Engineer: The target is an excisionase family DNA binding protein from Ancylobacter: MRKSPDRIDTETLAYDVNDAMRVLSIGRNKLYDEITAGRLDARKVGRRTVIPRAAIEAWLSNLPRVASTAA

The starting nanobody, numbered sequentially along its chain, is: QVQLQESGGGLVQPGGSLRLSCSASGSISSMVLLGWYRQALGKQRELVANILRDGGTSYIDSVKGRFTISRDNAKNMVYLQMNSLKPEDTAVYFCNAERLLGGAGPLILDYWGQGTQVTVSS

This is the structural model for those sequences.
């Protein structure tokens, strides 16, 4: 088992449920609604539910948008 | 409504550094995602870097190790530190903020700045 691959400290690759709720500022029920619907791709790693950063980015990218005009 | 204004662009030699700033007229702490995009002449606007509300960052491969995105919620500022600049980094750089709206279904309200020119001359 390698212990110390170099990784940029500011880059987060995956979020647990509570961190995802906090980062997205959404409730647990809404988060699980999105997971159950298949719109947010969550995985199991051992006993934990994790949400890859890429899944969060894809989810945000696929949401409907209300554009604002550049000033 | 939040207005974004970029500053810090300019002319720089290859290998040089610039720090872009984005000033918001309102709180950025509620934004789910903040980012920098760039658009070179004749090309489509592309993502450069983004940062989630609690600090998770992501970068496109061509800028990893050279660019650092950061935020200061107290000052309502977003920054892009650009080091080891190359001519291919020449572009107009845009600040972007995304607010997640709840209600019946989630949707995104995007805010964009007017852009700041970065020119890396050979």
């Amino acid at each position: 088992m390698r212990k110390s691959p170099d990784r940029i400290d500011t880059e987060t690759l995956a979020y647990d449920v509570n961190d995802a709720m906090r980062v997205l500022s959404i409730g647990r029920n809404k988060l699980y609604d999105e997971i159950t619907a298949g719109r947010l791709d969550a995985r199991k790693v051992g006993r934990r539910t994790v949400i890859p950063r890429a899944a969060i980015e894809a989810w945000l990218s696929n949401l409907p948008r209300v554009a604002s005009t550049a000033a | 409504q939040v207005q974004l204004q970029e500053s810090g662009g300019g002319l720089v030699q290859p290998g040089g550094s610039l720090r872009l700033s984005c000033s918001a007229s309102g709180s950025i702490s509620s934004m789910v995602l903040l980012g920098w995009y760039r658009q070179a002449l004749g090309k489509q606007r592309e993502l450069v870097a983004n940062i989630l509300r609690d600090g998770g960052t992501s970068y496109i491969d061509s800028v990893k190790g050279r660019f650092t995105i950061s935020r200061d919620n107290a000052k309502n500022m977003v920054y892009l530190q650009m080091n080891s600049l190359k001519p291919e980094d020449t572009a107009v750089y845009f600040c972007n903020a995304e607010r997640l709206l709840g209600g019946a279904g989630p949707l995104i309200l995007d805010y964009w700045g007017q852009g700041t020119q970065v020119t890396v001359s050979s």

Analyst: Every structure and outcome here is a computed prediction, with no laboratory measurement behind it.

Engineer: How does the nanobody fare with D54E/L107R/L109A/D110E?

Analyst: Predicted binding is stronger, so this candidate becomes the parent sequence. In CDR2, D54 rests against target V23, while the longer glutamate reaches target R22 and forms a salt bridge. In CDR3, R107 still lies against target P64 and V66, A109 only grazes V66, and E110 trades a salt bridge with target R65 for a backbone hydrogen bond to S68. The swaps come together, so none gets individual credit.

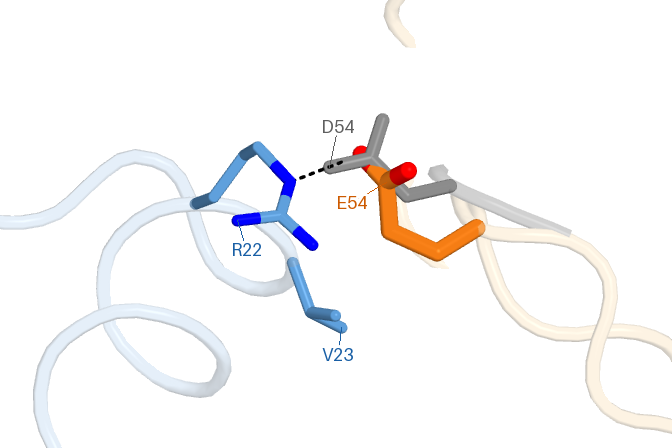
D54E beside target R22 and V23, with the old side chain gray, the new one orange and target residues blue. In every panel, a dashed line is a polar contact in that particular model; only those that persist from model to model count as bonds in the text.

Engineer: What about I108V/E110D, both in CDR3?

Analyst: Predicted binding is essentially unchanged, and the parent sequence stays. Valine preserves isoleucine's packing against target L63 and R65 and its backbone pairing with P64 and V66. D110 recovers the salt bridge to target R65, while binder E54 loses its bridge to target R22, so these changes may offset each other.

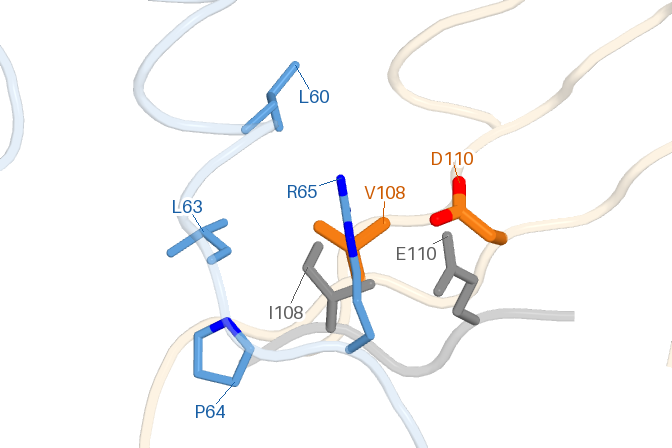
I108V/E110D with target L63, P64 and R65.

Engineer: And L52W in CDR2?

Analyst: It is predicted to bind far more weakly. Leucine nestles among target Y15, V23, R53 and I56, whereas the tryptophan candidate cannot be placed reliably. The double ring is probably too bulky for that space.

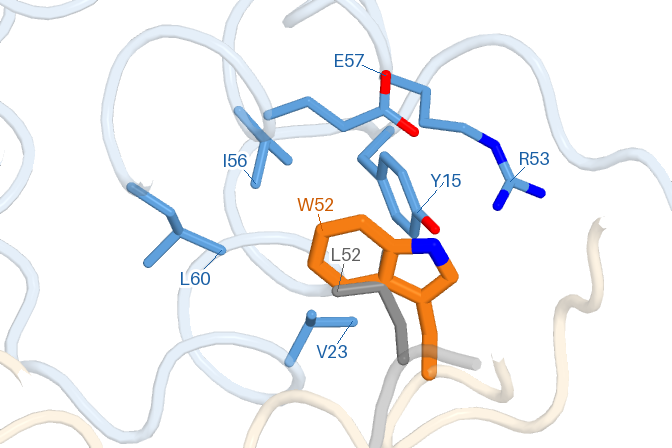
L52W among target Y15, V23, R53 and I56.

Engineer: What does L33Y do in CDR1?

Analyst: It underperforms heavily in silico. L33 makes a hydrophobic contact with target L60, and with tyrosine no convincing complex emerges. A larger, polar-tipped ring may fit this spot poorly.

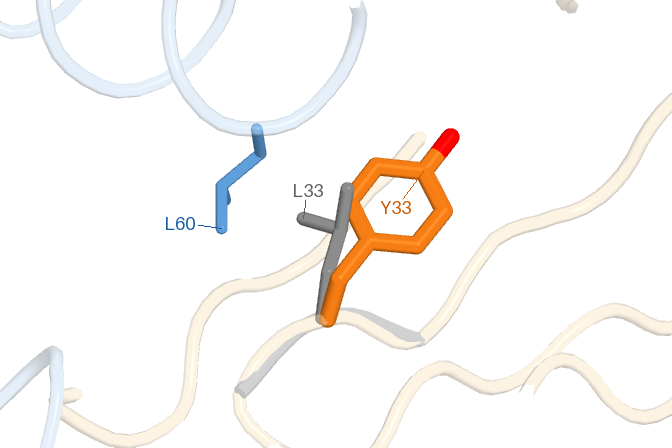
L33Y overlaid on the parent sequence's pose, beside target L60.

Engineer: Back in CDR2, how does L52Y compare?

Analyst: Predicted binding is much weaker. Tyrosine keeps leucine's contact with target R53 and hydrogen-bonds to E57, but leaves Y15, V23 and I56. Binder N50 and G56 also lose their hydrogen bonds to target R53. New contacts form elsewhere, including binder L100 against target I26, yet apparently cannot compensate for the disturbed CDR2 fit.

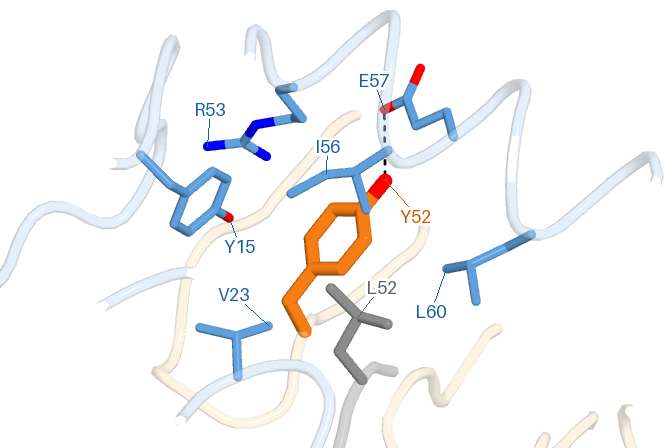
L52Y with target Y15, V23, R53, I56 and E57.

Engineer: What happens with N50H/G56S/L100F/I108V?

Analyst: Predicted binding drops sharply, and the binder's placement becomes uncertain. In the parent sequence, CDR2's N50 and G56 hydrogen-bond to target R53, while CDR3's L100 and I108 meet target W59 and L63, respectively. The new rings may crowd the interface, though their effects aren't isolated.

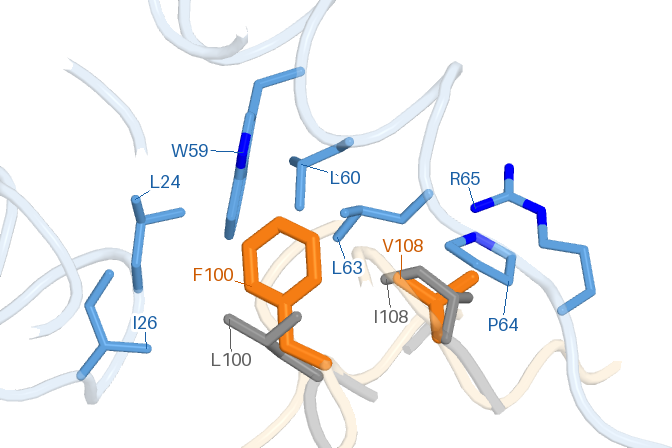
I108V and L100F overlaid on the parent sequence's pose, near target W59, L63 and R65.

Engineer: And V32L/E54G/G56N/L100V, spanning all three loops?

Analyst: This candidate is predicted to bind much more weakly, with no dependable bound structure. Glycine removes the side chain that pairs with target R22, and N56 adds bulk near target R53. The other swaps reshape hydrophobic contacts: V32 with target L24 and L60, and L100 with target W59. Any could contribute.

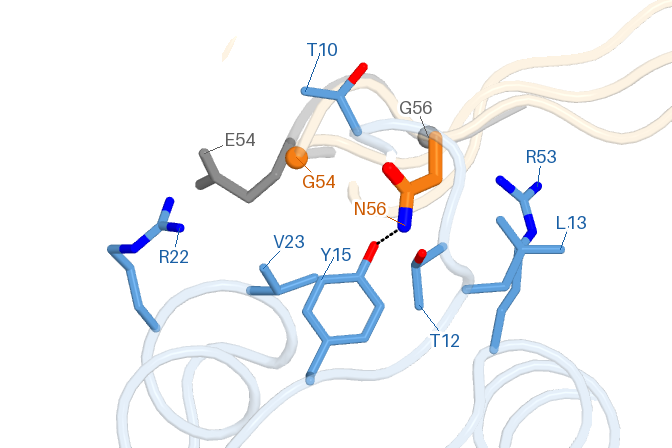
G56N and E54G near target Y15, R22, V23 and R53.

Engineer: What does N50Q do alone?

Analyst: It performs about level in silico and isn't kept. The longer amide gives up the hydrogen bond to target R53 and leans against E57. Binder T57 replaces G56 in bonding to target R53, and binder S58 bonds to target E57, suggesting that this polar network can rearrange at little cost.

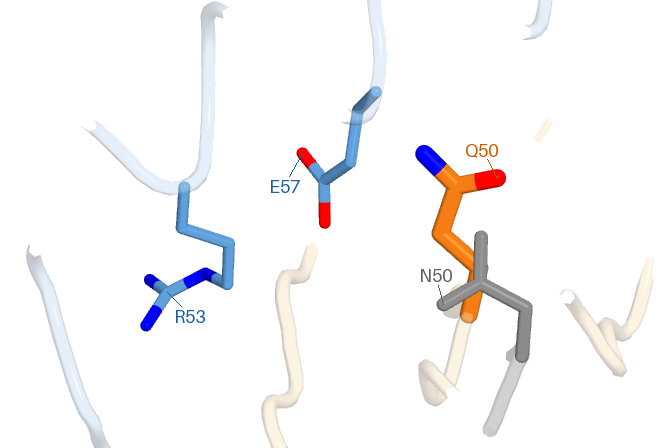
N50Q beside target R53 and E57.

Engineer: How about G56A/I108V?

Analyst: Predicted binding holds steady, so the parent sequence stands. A56 retains the backbone hydrogen bond to target R53, and V108 retains isoleucine's packing and backbone pairing. Contacts shift elsewhere, with binder E54 gaining target Y15 and binder L52 losing target I56. Bonds made through the backbone plausibly tolerate such small side-chain changes.

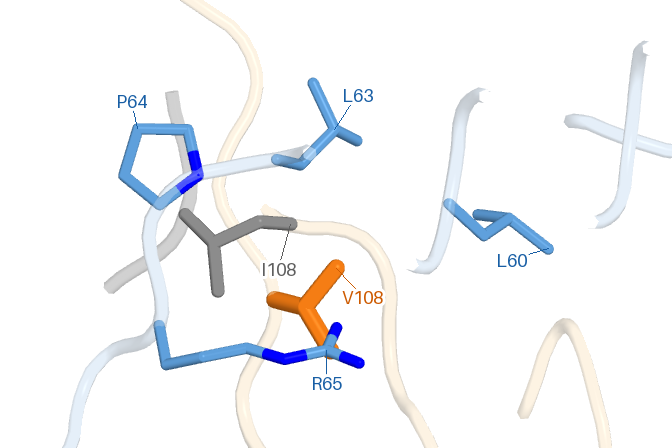
I108V alongside target L63, P64 and R65.

Engineer: What comes of L52V/S58E/E98I/E110G?

Analyst: Predicted binding is greatly reduced, and no trustworthy arrangement appears. In CDR2, valine shortens the side chain reaching target Y15 and V23, while E58 could put a negative charge near target E57. In CDR3, I98 cannot replace glutamate's salt bridge with target R65, and G110 may loosen the loop. The cause remains unresolved.

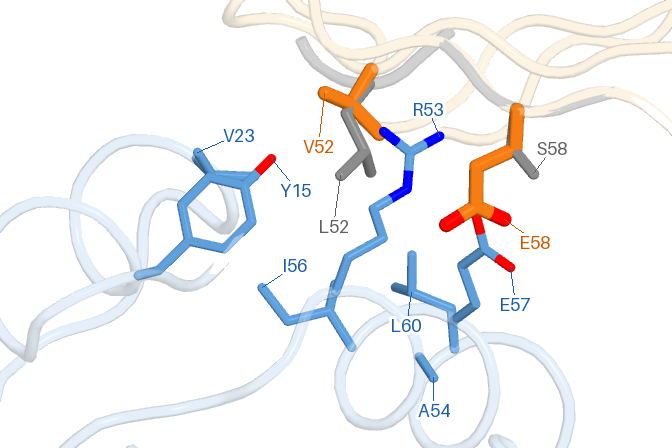
L52V and S58E overlaid on the parent sequence's pose, near target Y15, V23, R53 and E57.

Engineer: And G56S/P106L?

Analyst: It is predicted to bind more tightly and becomes the parent sequence. Serine keeps the backbone hydrogen bond to target R53 and adds a bond through its hydroxyl. In CDR3, leucine retains proline's contacts with target W59 and L63 while touching E34 instead of K30. Target K30 now bonds to binder G103's backbone. Either swap, or both, could be responsible.

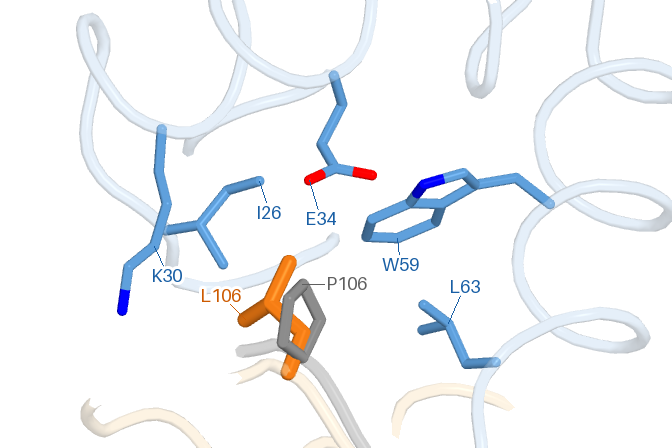
P106L among target K30, E34, W59 and L63.

Engineer: From there, what does L33W/T57W/L100M/I108Y give?

Analyst: Much weaker predicted binding, without a credible complex. L33, L100 and I108 normally cover a hydrophobic surface including target L24, W59, L60 and L63, while T57 only brushes target R53. Several added aromatic rings may overfill the interface.

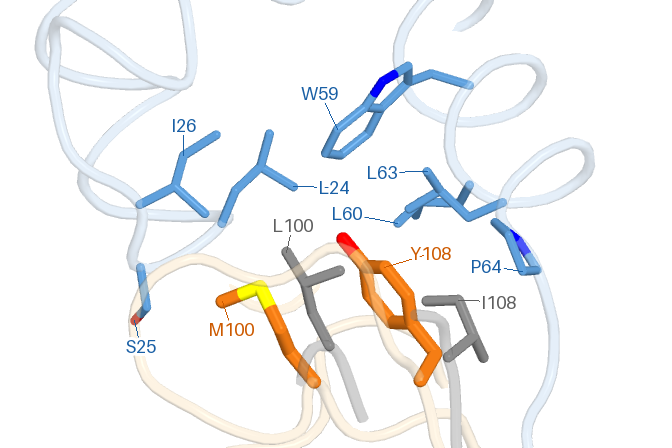
I108Y and L100M overlaid on the parent sequence's pose, near target L24, W59 and L63.

Engineer: How does V32W/L33G/T57F/Y111R fare?

Analyst: It underperforms by a wide margin in silico, and its position on the target is unclear. V32 and L33 both meet target L60, so enlarging one and stripping the other plausibly spoils CDR1's fit. T57 and CDR3's Y111 have little or no target contact, but their swaps could still alter loop shape.

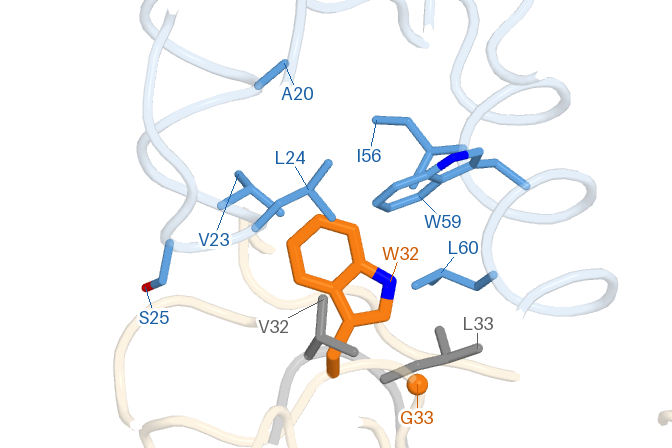
V32W and L33G overlaid on the parent sequence's pose, near target L24 and L60.

Engineer: What about L52I/L100G/L101D/Y111F?

Analyst: Predicted binding is far weaker, leaving no reliable structure to inspect. G100 removes the side chain lying against target L24 and W59, and I52 changes the branching beside target Y15 and I56. D101 adds charge where leucine skims target V66. Lost hydrophobic packing is a reasonable guess.

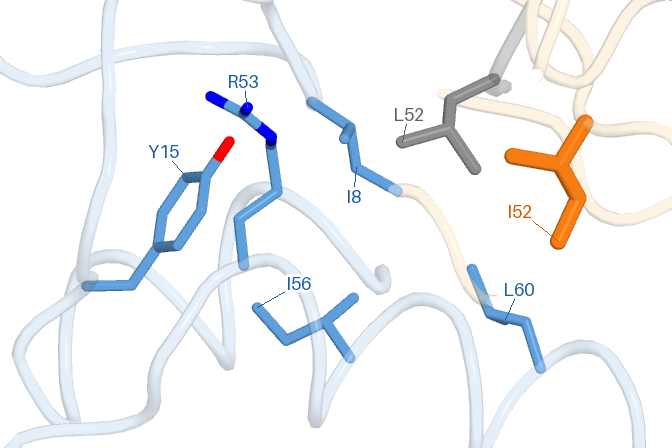
L52I beside target Y15, R53 and I56.

Engineer: And T57H/S58L/L100V/G103N?

Analyst: Predicted binding falls steeply. The shorter V100 scarcely reaches target L24 and W59, N103 loses glycine's backbone bond to target K30, and binder L33 comes away from target L60. H57 and L58, like their predecessors, make only glancing contacts, so nothing seems to replace what is lost.

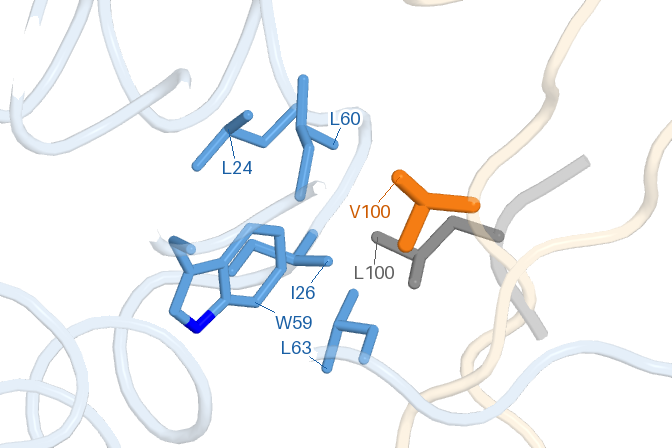
L100V with target L24, I26, W59 and L60.

Engineer: What does L52F do?

Analyst: Predicted binding is about the same, so leucine stays. Phenylalanine keeps the contacts with target Y15, R53 and I56 and adds E57. A ring can evidently fit, which suggests that tyrosine's hydroxyl and tryptophan's extra bulk are the obstacles, although those swaps come from an earlier parent sequence.

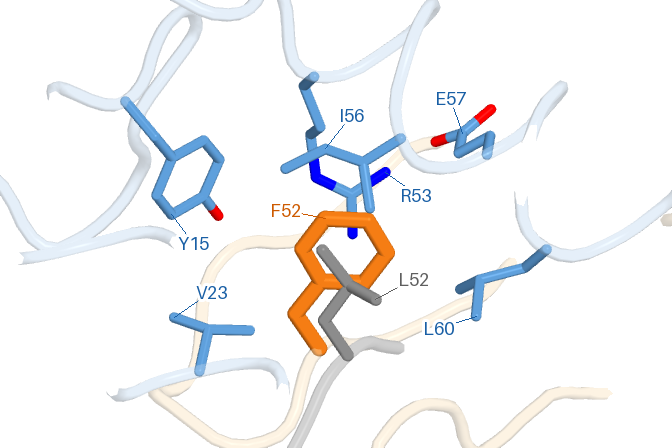
L52F among target Y15, R53, I56 and E57.

Engineer: How about E98L in CDR3?

Analyst: Predicted binding is improved, making this the parent sequence. Glutamate's salt bridge with target R65 disappears, and leucine only grazes target L60 and R65. Elsewhere, binder T57 gains backbone pairing with target T10, and binder S58 settles against target R53. The local contacts don't explain the gain. Removing a charge near hydrophobic surface might help, although the earlier combination containing E98I shows that this is no guarantee.

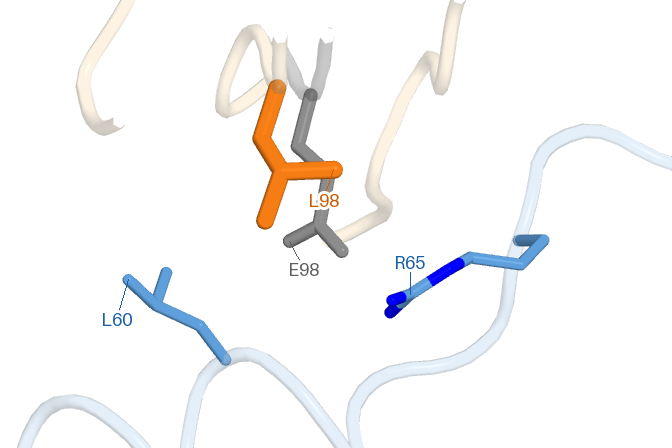
E98L beside target L60 and R65.

Engineer: What happens with L33R/R107T?

Analyst: It underperforms in silico. R33 still touches target L60, and T107 still touches target P64, but binder L52 loses target Y15 and binder L106 loses target K30. A charge against hydrophobic L60 may be costly, though the threonine could also matter.

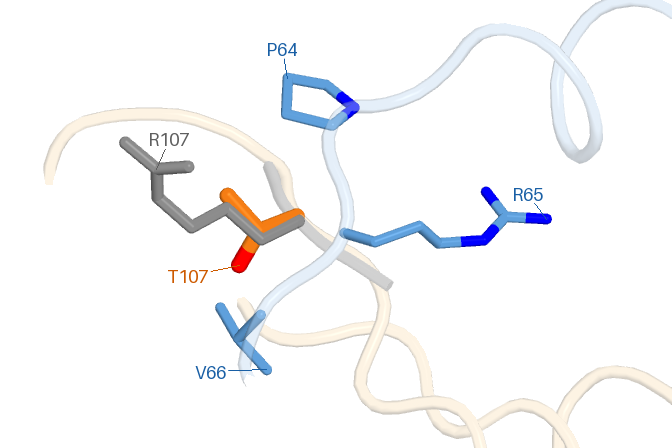
R107T alongside target P64, R65 and V66.

Engineer: And N50K?

Analyst: Predicted binding is reduced. Asparagine hydrogen-bonds to target R53 and E57, whereas lysine hardly meets E57. Binder L52 also loses target V23, and binder S58 stops packing against target R53. Since neutral glutamine is tolerated in an earlier parent sequence, positive charge near that arginine is a plausible cause.

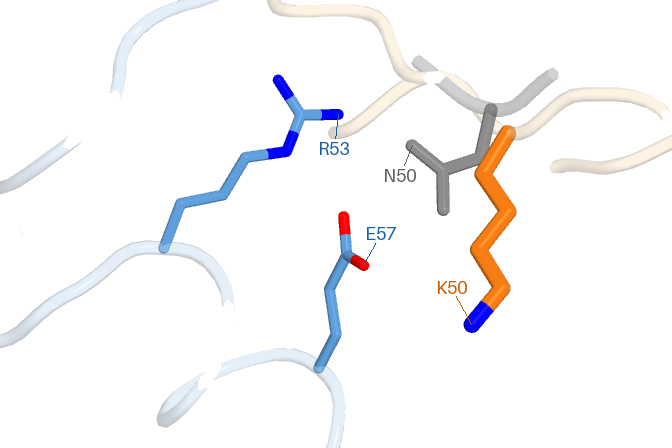
N50K beside target R53 and E57.

Engineer: Which candidate is best overall?

Analyst: The one carrying D54E/G56S/E98L/P106L/L107R/L109A/D110E. It is predicted to bind far more tightly than the starting nanobody, with a confidently modelled interface. Its sequence is: QVQLQESGGGLVQPGGSLRLSCSASGSISSMVLLGWYRQALGKQRELVANILREGSTSYIDSVKGRFTISRDNAKNMVYLQMNSLKPEDTAVYFCNALRLLGGAGLRIAEYWGQGTQVTVSS

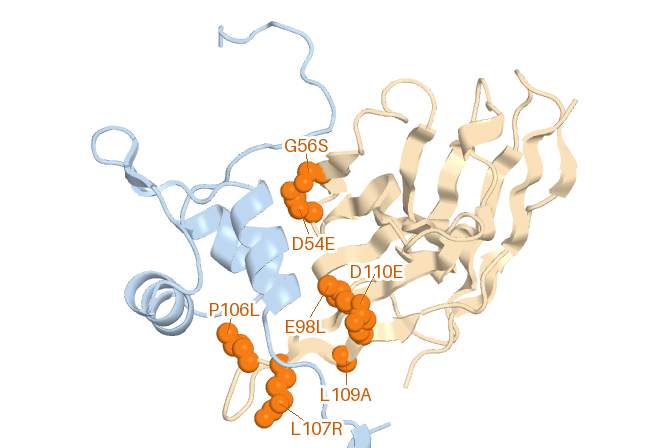
The whole final complex, with the target pale blue, the binder pale orange and side chains that differ from the start as orange spheres.

Engineer: So what does this target want from a binder?

Analyst: The predictions favor medium-sized aliphatic side chains over the hydrophobic surface formed by target L24, W59, L60 and L63. Binder V32, L33, L100, L106 and I108 supply these, with valine tolerated at 108, whose backbone pairs with target P64 and V66. Binder position 52 suits leucine or phenylalanine against target Y15 and R53.

Around that core, they favor neutral hydrogen-bonding residues near target R53, such as binder N50 and S56. In the final model, binder E54 bonds to target Y15, binder R53 to target S25 and binder G103 to target K30, while binder E110 forms a salt bridge with target R65. At binder position 98, leucine is favored over glutamate despite the lost salt bridge.

The clearest things to avoid in the binder are tryptophan or tyrosine at 52, tyrosine at 33 and lysine at 50. The predictions also disfavor combinations that shrink L100, enlarge V32 or put arginine at 33, though those swaps are never isolated.